Engineer: The target is the Tse2 ADP-ribosyltransferase toxin domain-containing protein from Brachionus, possibly just one domain of it: MNYQKLLGRYTKAFPITLFRFQSRSEVKLREFIRQQQKNLPSFDFRLMSDGLIHPMTTDQFIQPNGMSLRPAGNTLETLLKSFRGKYIYMVKEGTAIPDNLVLLHEHTDHYSLQTSIQCSEKDLNENLTRFLKENASLLSKEQCYSLIQETKNK

The starting design is a 68-residue minibinder: MKKIKKILLKLFDKRYEKLLERLNIFIDELNEDDDDDDDDEEALFDKVEKVINRFEIVLDRLEQLVNQ

The predicted pose of the binder on its target:
């Protein structure tokens, strides 16, 4: 199996402004077994045999293990066009990363905010929700579109 | 050879840009339809995101292999 090397690992601060689109205000990540039972291929994390989420400690991207975020650019713009939900979160460059979280740059325009410690699904969802409520700006679709265009016109 | 590797990377980057263009056209056609069902529209976003993620993973793997 050929695994991709991580492009970055950040424990202190966001290296770049990142965005997350959600249908609900709270984070509710998709667990692998429940998604498989629904015949849906996408998931956000797996539970290990101890019933917990384990931090990603390798320098390789193996599988999802957290909350997706993306920078402004053509990819985010395409996703914005398809997005019909209510919550568009922006986390600015320089935002501090709590000790219990880590930000991984997994591929091209894809970052993942993940647990840095073993934790339950409930704890991870609560910690990520708290992170967004305390640190993110909530944008309208028009505000997000404008910011994307500013980045493209730099 | 570094020239051959750079040409392949450029070709794959162009294919990604074409994918985004086709997705944008497809999304624009669906947006002309005013039937708003929240469940269906969340499914559209998830499918678009899945296609993008699969392509980006392949692109990054090729870039890493070419740069070895």
């Amino acid at each position: 199996m050929n695994y991709q090397k991580l492009l970055g690992r950040y424990t202190k601060a966001f290296p770049i402004t990142l965005f997350r689109f959600q249908s609900r205000s709270e984070v509710k990540l998709r667990e692998f077994i429940r998604q498989q039972q629904k015949n849906l291929p996408s998931f956000d994390f797996r539970l290990m045999s101890d019933g917990l989420i384990h931090p990603m400690t390798t320098d390789q991207f193996i599988q999802p293990n957290g909350m997706s975020l993306r920078p402004a650019g053509n990819t985010l713009e395409t996703l914005l066009k398809s997005f019909r939900g209510k919550y568009i979160y922006m986390v600015k460059e320089g935002t501090a990363i709590p000790d219990n979280l880590v930000l991984l740059h997994e591929h091209t325009d894809h970052y993942s905010l993940q647990t840095s410690i073993q934790c339950s699904e409930k704890d991870l969802n609560e910690n990520l929700t708290r992170f967004l409520k305390e640190n993110a700006s909530l944008l309208s679709k028009e505000q997000c579109y404008s910011l994307i265009q500013e980045t493209k016109n730099k | 050879m570094k020239k051959i590797k750079k040409i392949l990377l450029k070709l794959f980057d162009k294919r990604y840009e074409k994918l985004l263009e086709r997705l944008n056209i497809f999304i624009d056609e669906l947006n002309e339809d005013d039937d708003d069902d929240d469940d269906d529209e969340e499914a559209l976003f998830d499918k678009v995101e899945k296609v993008i993620n699969r392509f980006e993973i392949v692109l990054d793997r090729l870039e890493q292999l070419v740069n070895q």

How does it sit?

Analyst: Every structure and effect here is predicted; none comes from measurement. Two binder helices meet the target. The first runs along a target helix, from Asn74 to Ser82. The second sets the binder's Phe45 among the target's Phe21, Leu79, Ser82 and Phe83, then continues past a more polar patch around Arg70, His107 and Thr108.

Engineer: Take Glu41 to Asn, in the binder's second helix, where the glutamate rests against the target's Arg84. Is the prediction stronger binding, weaker binding or no change?

Analyst: Weaker binding. The mutant has no reliable modelled pose. A shorter, neutral side chain may suit the positive arginine less well.

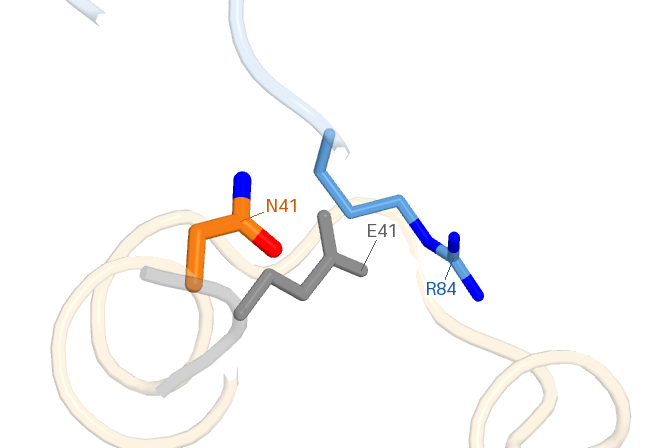
Glu41 to Asn overlaid on the earlier pose near target Arg84, with the old side chain gray, the new one orange and target residues blue. Each close-up shows one of several predicted models, with close polar atoms joined by dashes; a bond that most other predictions lack is treated as absent in the text.

Engineer: Farther along, Gln64 lies against the target's Lys5 and hydrogen-bonds to its backbone. Is Gln64 to Asn a predicted gain or loss?

Analyst: Seemingly a loss, with the binder's placement uncertain. Asparagine keeps the amide but is one carbon shorter, perhaps too short for that bond.

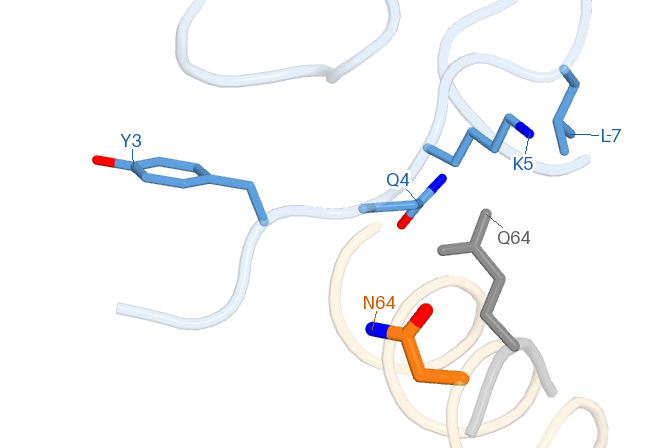
Gln64 to Asn overlaid on the earlier pose near target Gln4 and Lys5.

Engineer: Glu42 touches and hydrogen-bonds to the target's Ser23. With Glu42 to Thr, would we expect a poorer binder?

Analyst: Yes, a poorer one, with no dependable pose. Threonine may fall short of the serine, and its branched side chain is less suited to a helix.

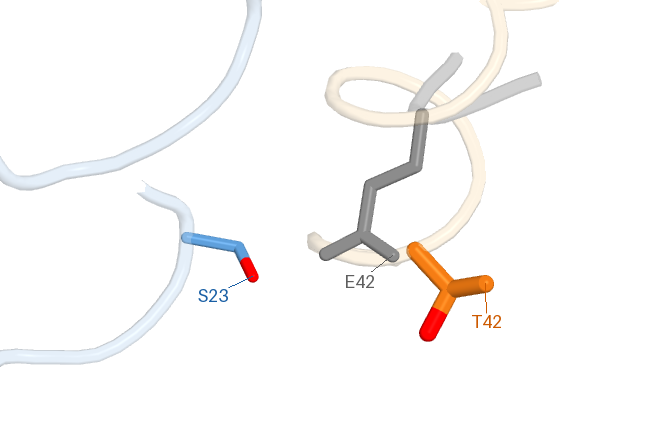
Glu42 to Thr overlaid on the earlier pose near target Ser23.

Engineer: Consider Leu20 to Tyr, Asn24 to Phe, Phe45 to Leu and Lys50 to Ile. On the target, Leu20 meets Asn74 and Thr78, Asn24 bonds to Thr78 and touches Lys81, Phe45 occupies the Phe21 patch, and Lys50 meets Pro41. Is the set predicted to be beneficial?

Analyst: No, detrimental, and the pose is unresolved. Two new rings may crowd the target helix while leucine underfills the hydrophobic patch, but no mutation is isolated.

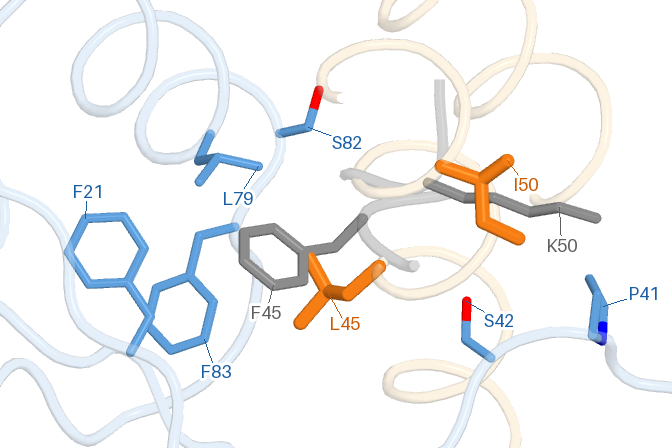
Phe45 to Leu and Lys50 to Ile, with target Phe21, Pro41, Leu79 and Phe83.

Engineer: Asp46 only grazes the target's Arg30. Is Asp46 to Ser predicted to be stronger or weaker than the working design?

Analyst: Weaker, with no clear placement. So faint a contact explains little, though losing a negative charge near arginine could matter.

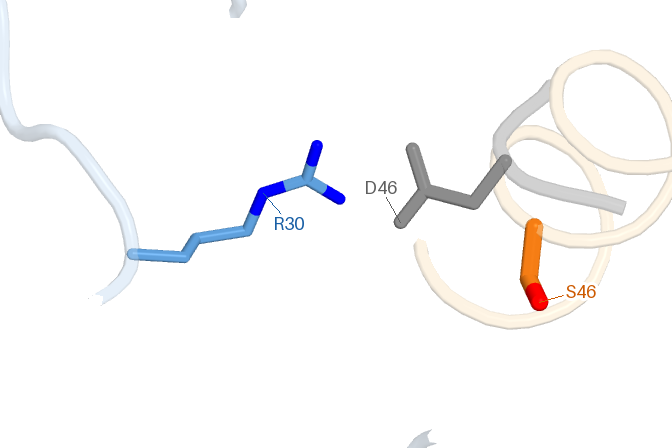
Asp46 to Ser overlaid on the earlier pose near target Arg30.

Engineer: Try Ile27 to Val, Asn31 to Gln, Leu44 to Tyr and Glu56 to Lys. Ile27 and Leu44 flank the target's Ser82, and Asn31 bonds to its Arg84. Glu56 forms a salt bridge with target Arg70 and bonds to His107, but sits near the like-charged Asp109. Stronger, weaker or unchanged in the prediction?

Analyst: Weaker, and no pose is trustworthy. Lysine could be repelled by Arg70, although the other mutations may contribute.

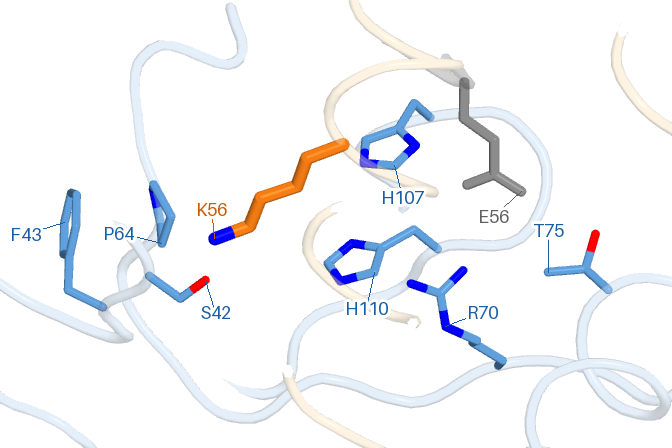
Glu56 to Lys overlaid on the earlier pose near target Arg70, His107 and His110.

Engineer: What about Ile27 to His, Phe45 to Tyr, Ile52 to Met and Ile57 to His? Their target partners include Lys81, Phe21, Leu79 and Phe61, respectively. A predicted gain or loss?

Analyst: Apparently a loss, without a settled pose. Three of these put polar groups where nonpolar side chains pack, a plausible shared cost.

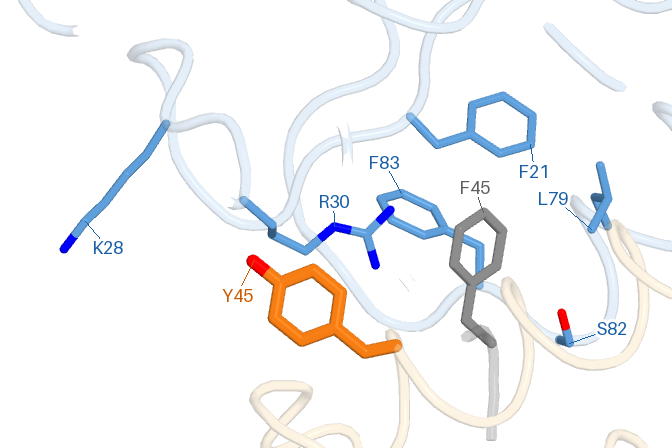
Phe45 to Tyr overlaid on the earlier pose near target Phe21, Leu79 and Phe83.

Engineer: Suppose we have Asn31 to Tyr, Glu56 to Gln, Asp60 to Thr and Gln64 to Asn. Asn31 bonds to the target's Arg84, Glu56 to Arg70 and His107, Asp60 to Gln4 and Thr108, and Gln64 to the Lys5 backbone. Would predicted binding be poorer?

Analyst: No, far better, and this becomes the working design. Tyr31 packs against the target's Ser82 and Arg84 and hydrogen-bonds to the Ser82 backbone. Gln56 bonds to target Arg70, Thr108 and Asp109. Thr60 rests on target Gln4 and His107, while Asn64 just brushes Gln4. The binder's Asp28 also gains packing against target Lys81.

A neutral amide both donates and accepts hydrogen bonds, so Gln56 plausibly suits neighbors of opposite charge, and the tyrosine ring offers more packing surface. The credit cannot be divided, however. Gln64 to Asn is unfavorable alone and may simply be carried along.

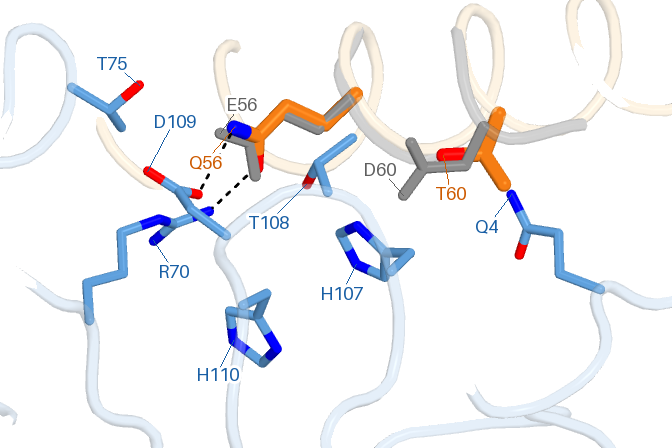
Glu56 to Gln and Asp60 to Thr, with target Gln4, Arg70, His107, Thr108 and Asp109.

Engineer: Leu11, in the first helix, has no lasting target contact. Can Leu11 to Glu be expected to help binding?

Analyst: Yes, it is predicted to help, and it joins the working design. Glu11 makes no lasting contact either, so the interface offers no explanation. It might favor the binder's own helix or overall charge.

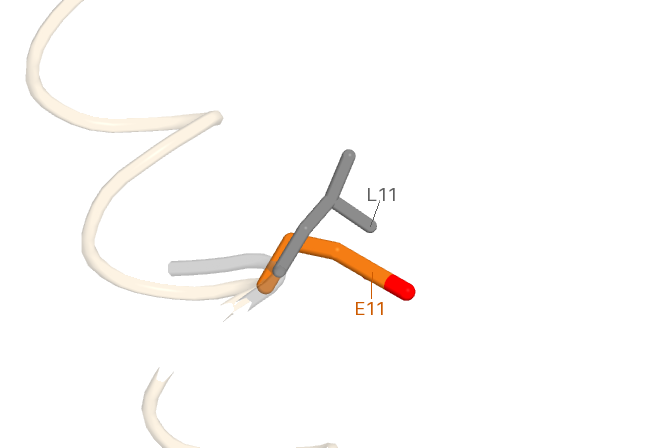
Leu11 to Glu, with no target residue close enough to draw.

Engineer: Take Tyr16 to Leu, Asn24 to Asp, Lys50 to Ala and Gln56 to Gly. Tyr16 bonds to the target's Thr75, Asn24 to Thr78, and Gln56 to the Arg70 patch, while Lys50 touches Pro41. Is the modelled binder stronger or weaker?

Analyst: Much weaker, with no credible pose. Glycine cannot make the glutamine's side-chain bonds and tends to loosen helices, making it one suspect among several.

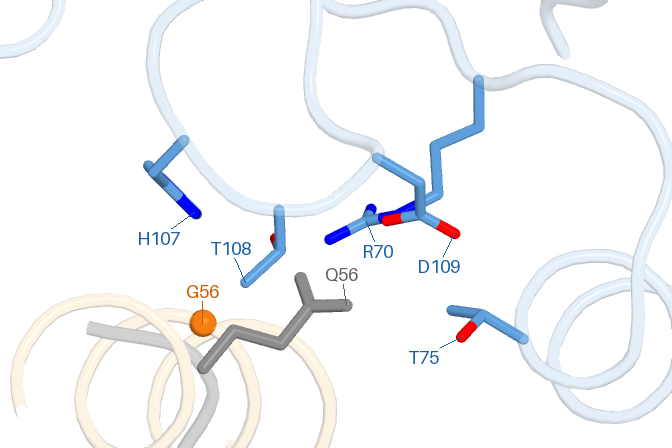
Gln56 to Gly overlaid on the earlier pose near target Arg70, Thr108 and Asp109.

Engineer: Consider Asp28 to Phe, Tyr31 to Val, Glu49 to Lys and Arg61 to Leu. On the target, Asp28 pairs with Lys81, Tyr31 covers Ser82 and Arg84, Glu49 meets Leu79, and Arg61 skims Asn2 and Gln4. Is predicted binding stronger, weaker or unchanged?

Analyst: Far weaker, and the placement is uncertain. Removing both a salt bridge and the tyrosine's contacts may undo the first helix's hold.

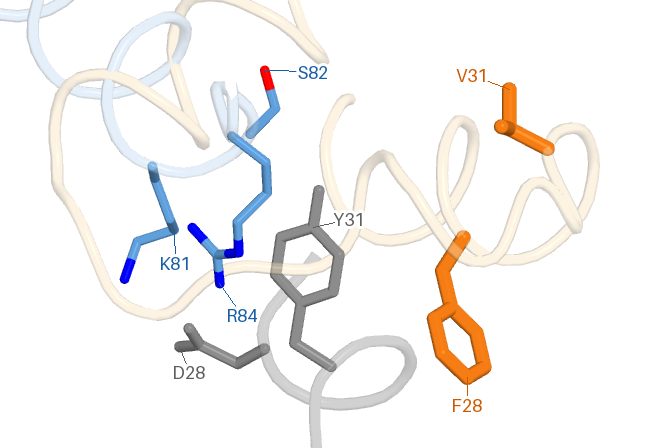
Tyr31 to Val and Asp28 to Phe overlaid on the earlier pose near target Lys81, Ser82 and Arg84.

Engineer: Arg15 makes no steady contact with the target. Is Arg15 to Ala a predicted gain or loss?

Analyst: Seemingly a wash, so it is not kept. Ala15 also stays off the interface. Elsewhere the binder's Asp46 gains a salt bridge with target Arg30, without evident benefit.

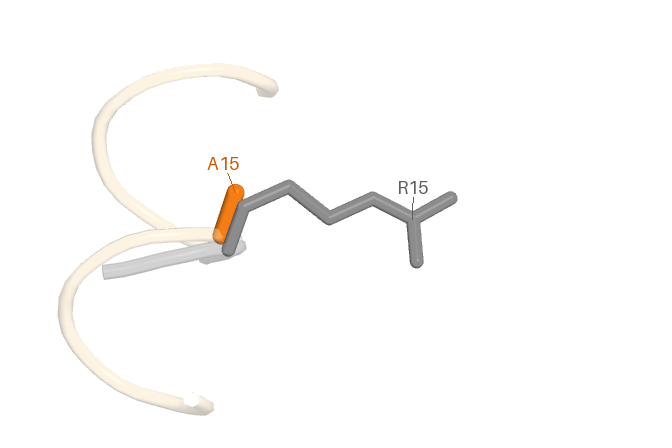
Arg15 to Ala, with no target residue within drawing range.

Engineer: Lys50 leans on the target's Pro41. With Lys50 to Glu, would we expect a poorer binder?

Analyst: No, about as good as before, and Lys50 stays. Glu50 touches target Pro41 and Ser42 and hydrogen-bonds to the serine. Charge seems to matter little here, and an extra bond need not bring a gain.

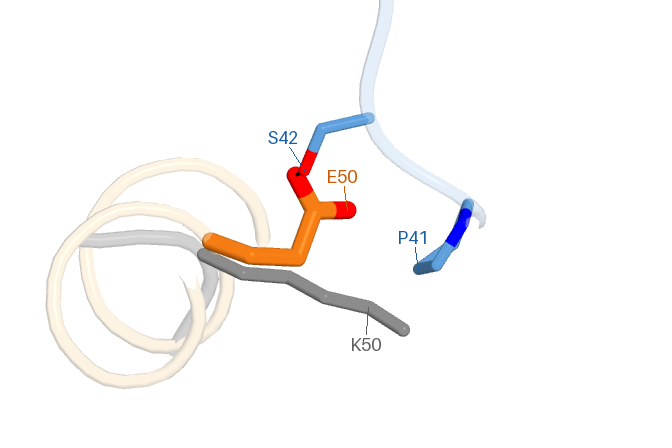
Lys50 to Glu beside target Pro41 and Ser42.

Engineer: Try Tyr31 to Phe, Glu41 to Asp, Phe45 to Met and Ile52 to Gly. Tyr31 and Glu41 meet the target's Arg84, while Phe45 and Ile52 share its Leu79. Is this predicted to be beneficial?

Analyst: No, strongly detrimental, with no convincing pose. Losing the ring at 45 and the side chain at 52 could hollow out the hydrophobic contact, though the other mutations may matter too.

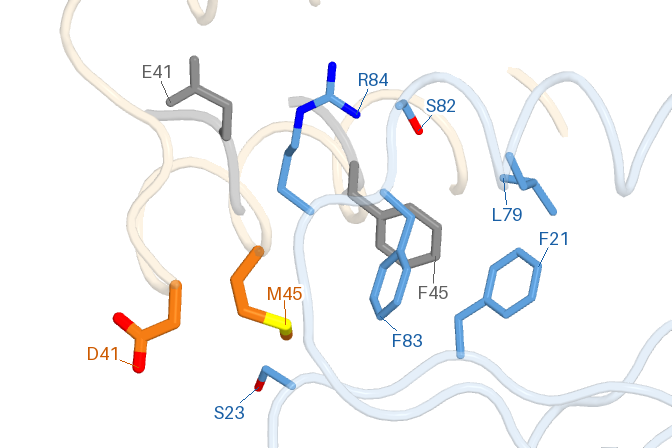
Phe45 to Met and Glu41 to Asp overlaid on the earlier pose near target Phe21, Leu79, Phe83 and Arg84.

Engineer: What about Glu41 to Pro, Phe45 to His, Lys50 to Ala and Gln56 to Gly? The present residues meet the target's Arg84, Phe21, Pro41 and Arg70, respectively. A stronger or weaker binder in the prediction?

Analyst: A far weaker one, whose position is unresolved. Proline and glycine may disturb the second helix, and histidine is rather polar for the hydrophobic patch.

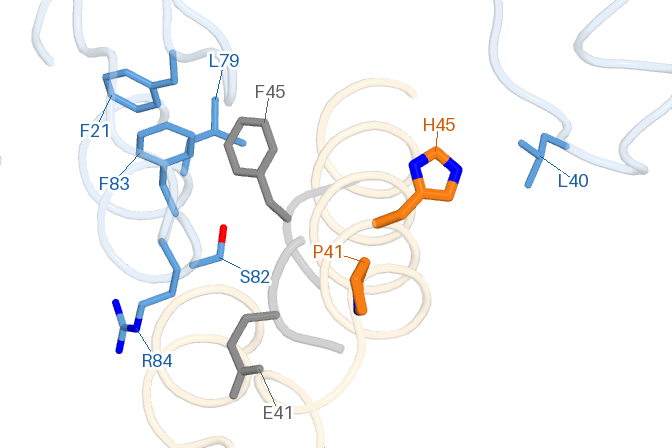
Phe45 to His and Glu41 to Pro overlaid on the earlier pose near target Phe21, Phe83 and Arg84.

Engineer: Take Asn24 to Tyr, Lys50 to Ser, Arg54 to Met and Gln56 to Asn. Asn24 bonds to the target's Thr78, Lys50 touches Pro41, Arg54 grazes it, and Gln56 bonds to Arg70, Thr108 and Asp109. Is predicted binding stronger, weaker or unchanged?

Analyst: Much weaker, with no reliable pose. The shorter amide at 56 may miss its partners, or tyrosine may crowd Thr78; this mutant cannot distinguish them.

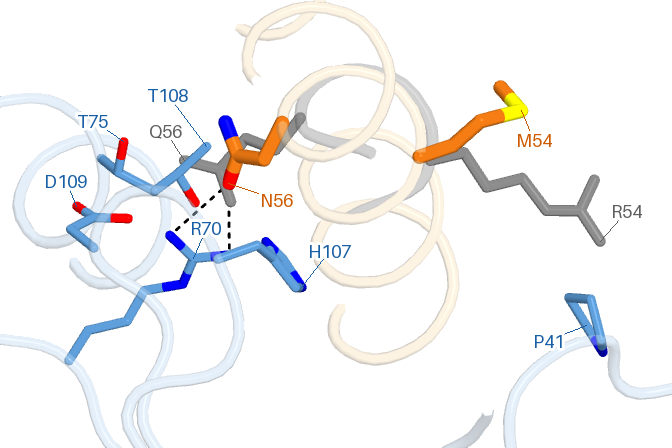
Gln56 to Asn and Arg54 to Met, with target Pro41, Arg70, Thr108 and Asp109.

Engineer: Glu21, in the first helix, has no persistent target contact. Is Glu21 to Lys a predicted gain or loss?

Analyst: Seemingly neither, and it is not adopted. Lys21 also stays clear of the target, which probably explains why the charge reversal is tolerated.

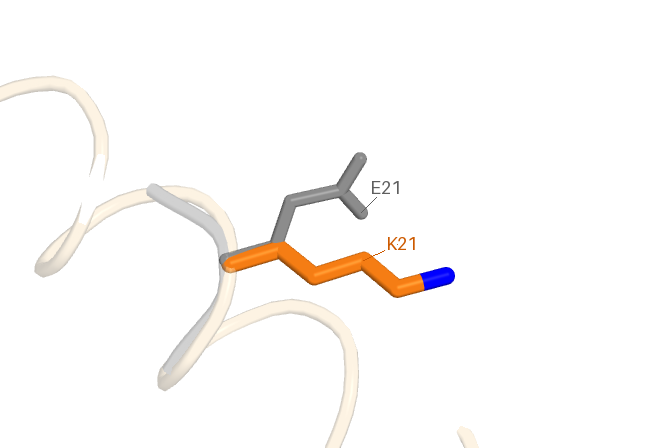
Glu21 to Lys, with no target residue near enough to show.

Engineer: Suppose we have Leu23 to Tyr, Glu41 to Ala, Leu44 to Met and Glu49 to Asp. On the target, Leu23 meets Thr78, Glu41 meets Arg84, Leu44 now only brushes Ser82, and Glu49 meets Leu79. Would predicted binding be poorer?

Analyst: Yes, far poorer, with an uncertain pose. Alanine removes the charge at 41, as asparagine does, but added bulk at 23 or shorter reach at 49 could also contribute.

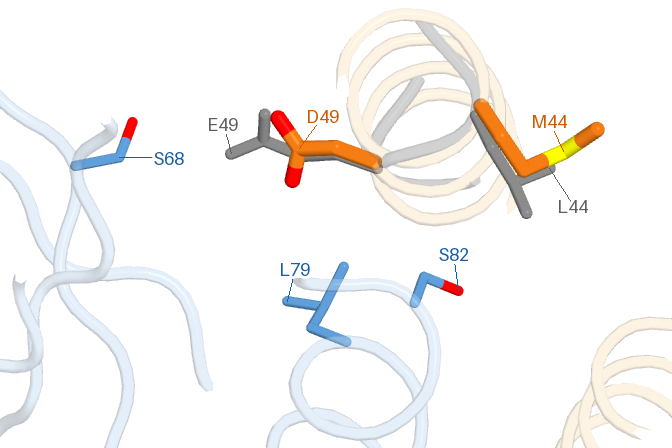
Glu49 to Asp and Leu44 to Met, with target Ser68, Leu79 and Ser82.

Engineer: Consider Tyr16 to Phe, Leu30 to Phe, Lys50 to Ala and Asn64 to Gln. Tyr16 bonds to the target's Thr75, Leu30 has no steady contact, Lys50 touches Pro41, and Asn64 skims Gln4. Is the set predicted to be beneficial?

Analyst: No, it is inconsequential, and the working design stands. Phe16 loses the bond and only grazes target Thr75, and Phe30 stays off the interface. Ala50 brushes target Pro41 and Ser42, and Gln64 brushes Lys5. Unless effects cancel, the Tyr16 bond is dispensable, and Ala50 is unlikely to explain the earlier losses that include it.

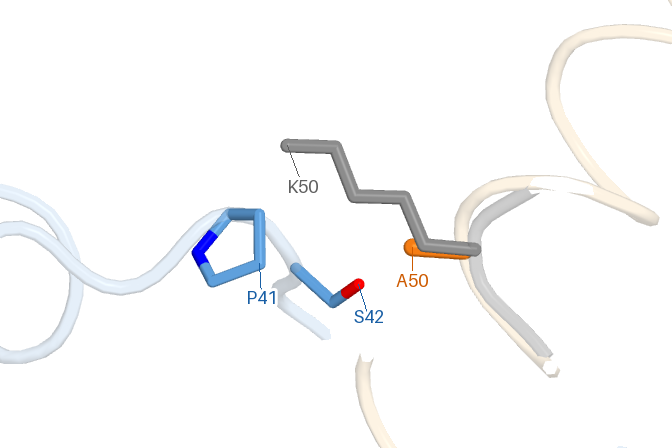
Lys50 to Ala beside target Pro41 and Ser42.

Engineer: Which design is best overall?

Analyst: The one carrying Leu11 to Glu, Asn31 to Tyr, Glu56 to Gln, Asp60 to Thr and Gln64 to Asn. It has a confidently modelled interface and is predicted to bind far better than the start: MKKIKKILLKEFDKRYEKLLERLNIFIDELYEDDDDDDDDEEALFDKVEKVINRFQIVLTRLENLVNQ

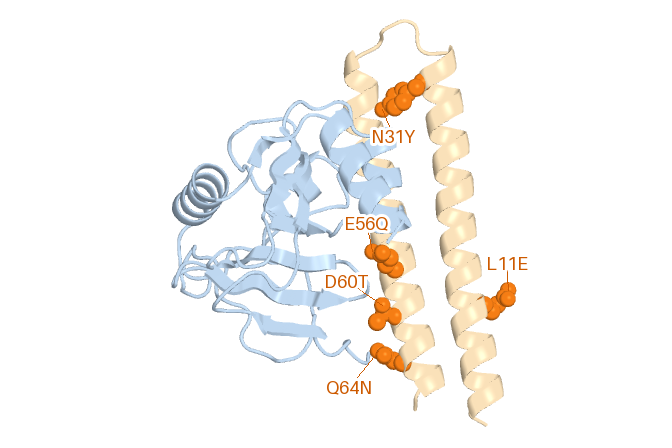
The whole final complex, with the target pale blue, the binder pale orange and side chains that differ from the start as orange spheres.

Engineer: What does this target want from a binder?

Analyst: The predictions favor hydrophobic packing with well-matched polar groups around it. Binder Phe45 and Ile52 cover the target's Leu79 region, Ile57 meets Phe61, and Leu20, Leu23 and Ile27 line the target helix. Beside them, binder Asn24 bonds to target Thr78 and Asp28 pairs with Lys81. Tyrosine at 31, a long neutral amide at 56 and threonine at 60 are favored as a group. Glutamate at 41 and 42 and aspartate at 46 each fare better than their shorter or neutral replacements, and glutamate beats leucine at 11 for unclear reasons. Binder positions 15, 21 and 50 appear tolerant.

The predictions discourage replacing Phe45, adding bulky rings at 20, 23 or 24, shortening Gln56 or making that position positive, and putting glycine or proline into the second helix. Those warnings all rest on combined mutations, so each is tentative.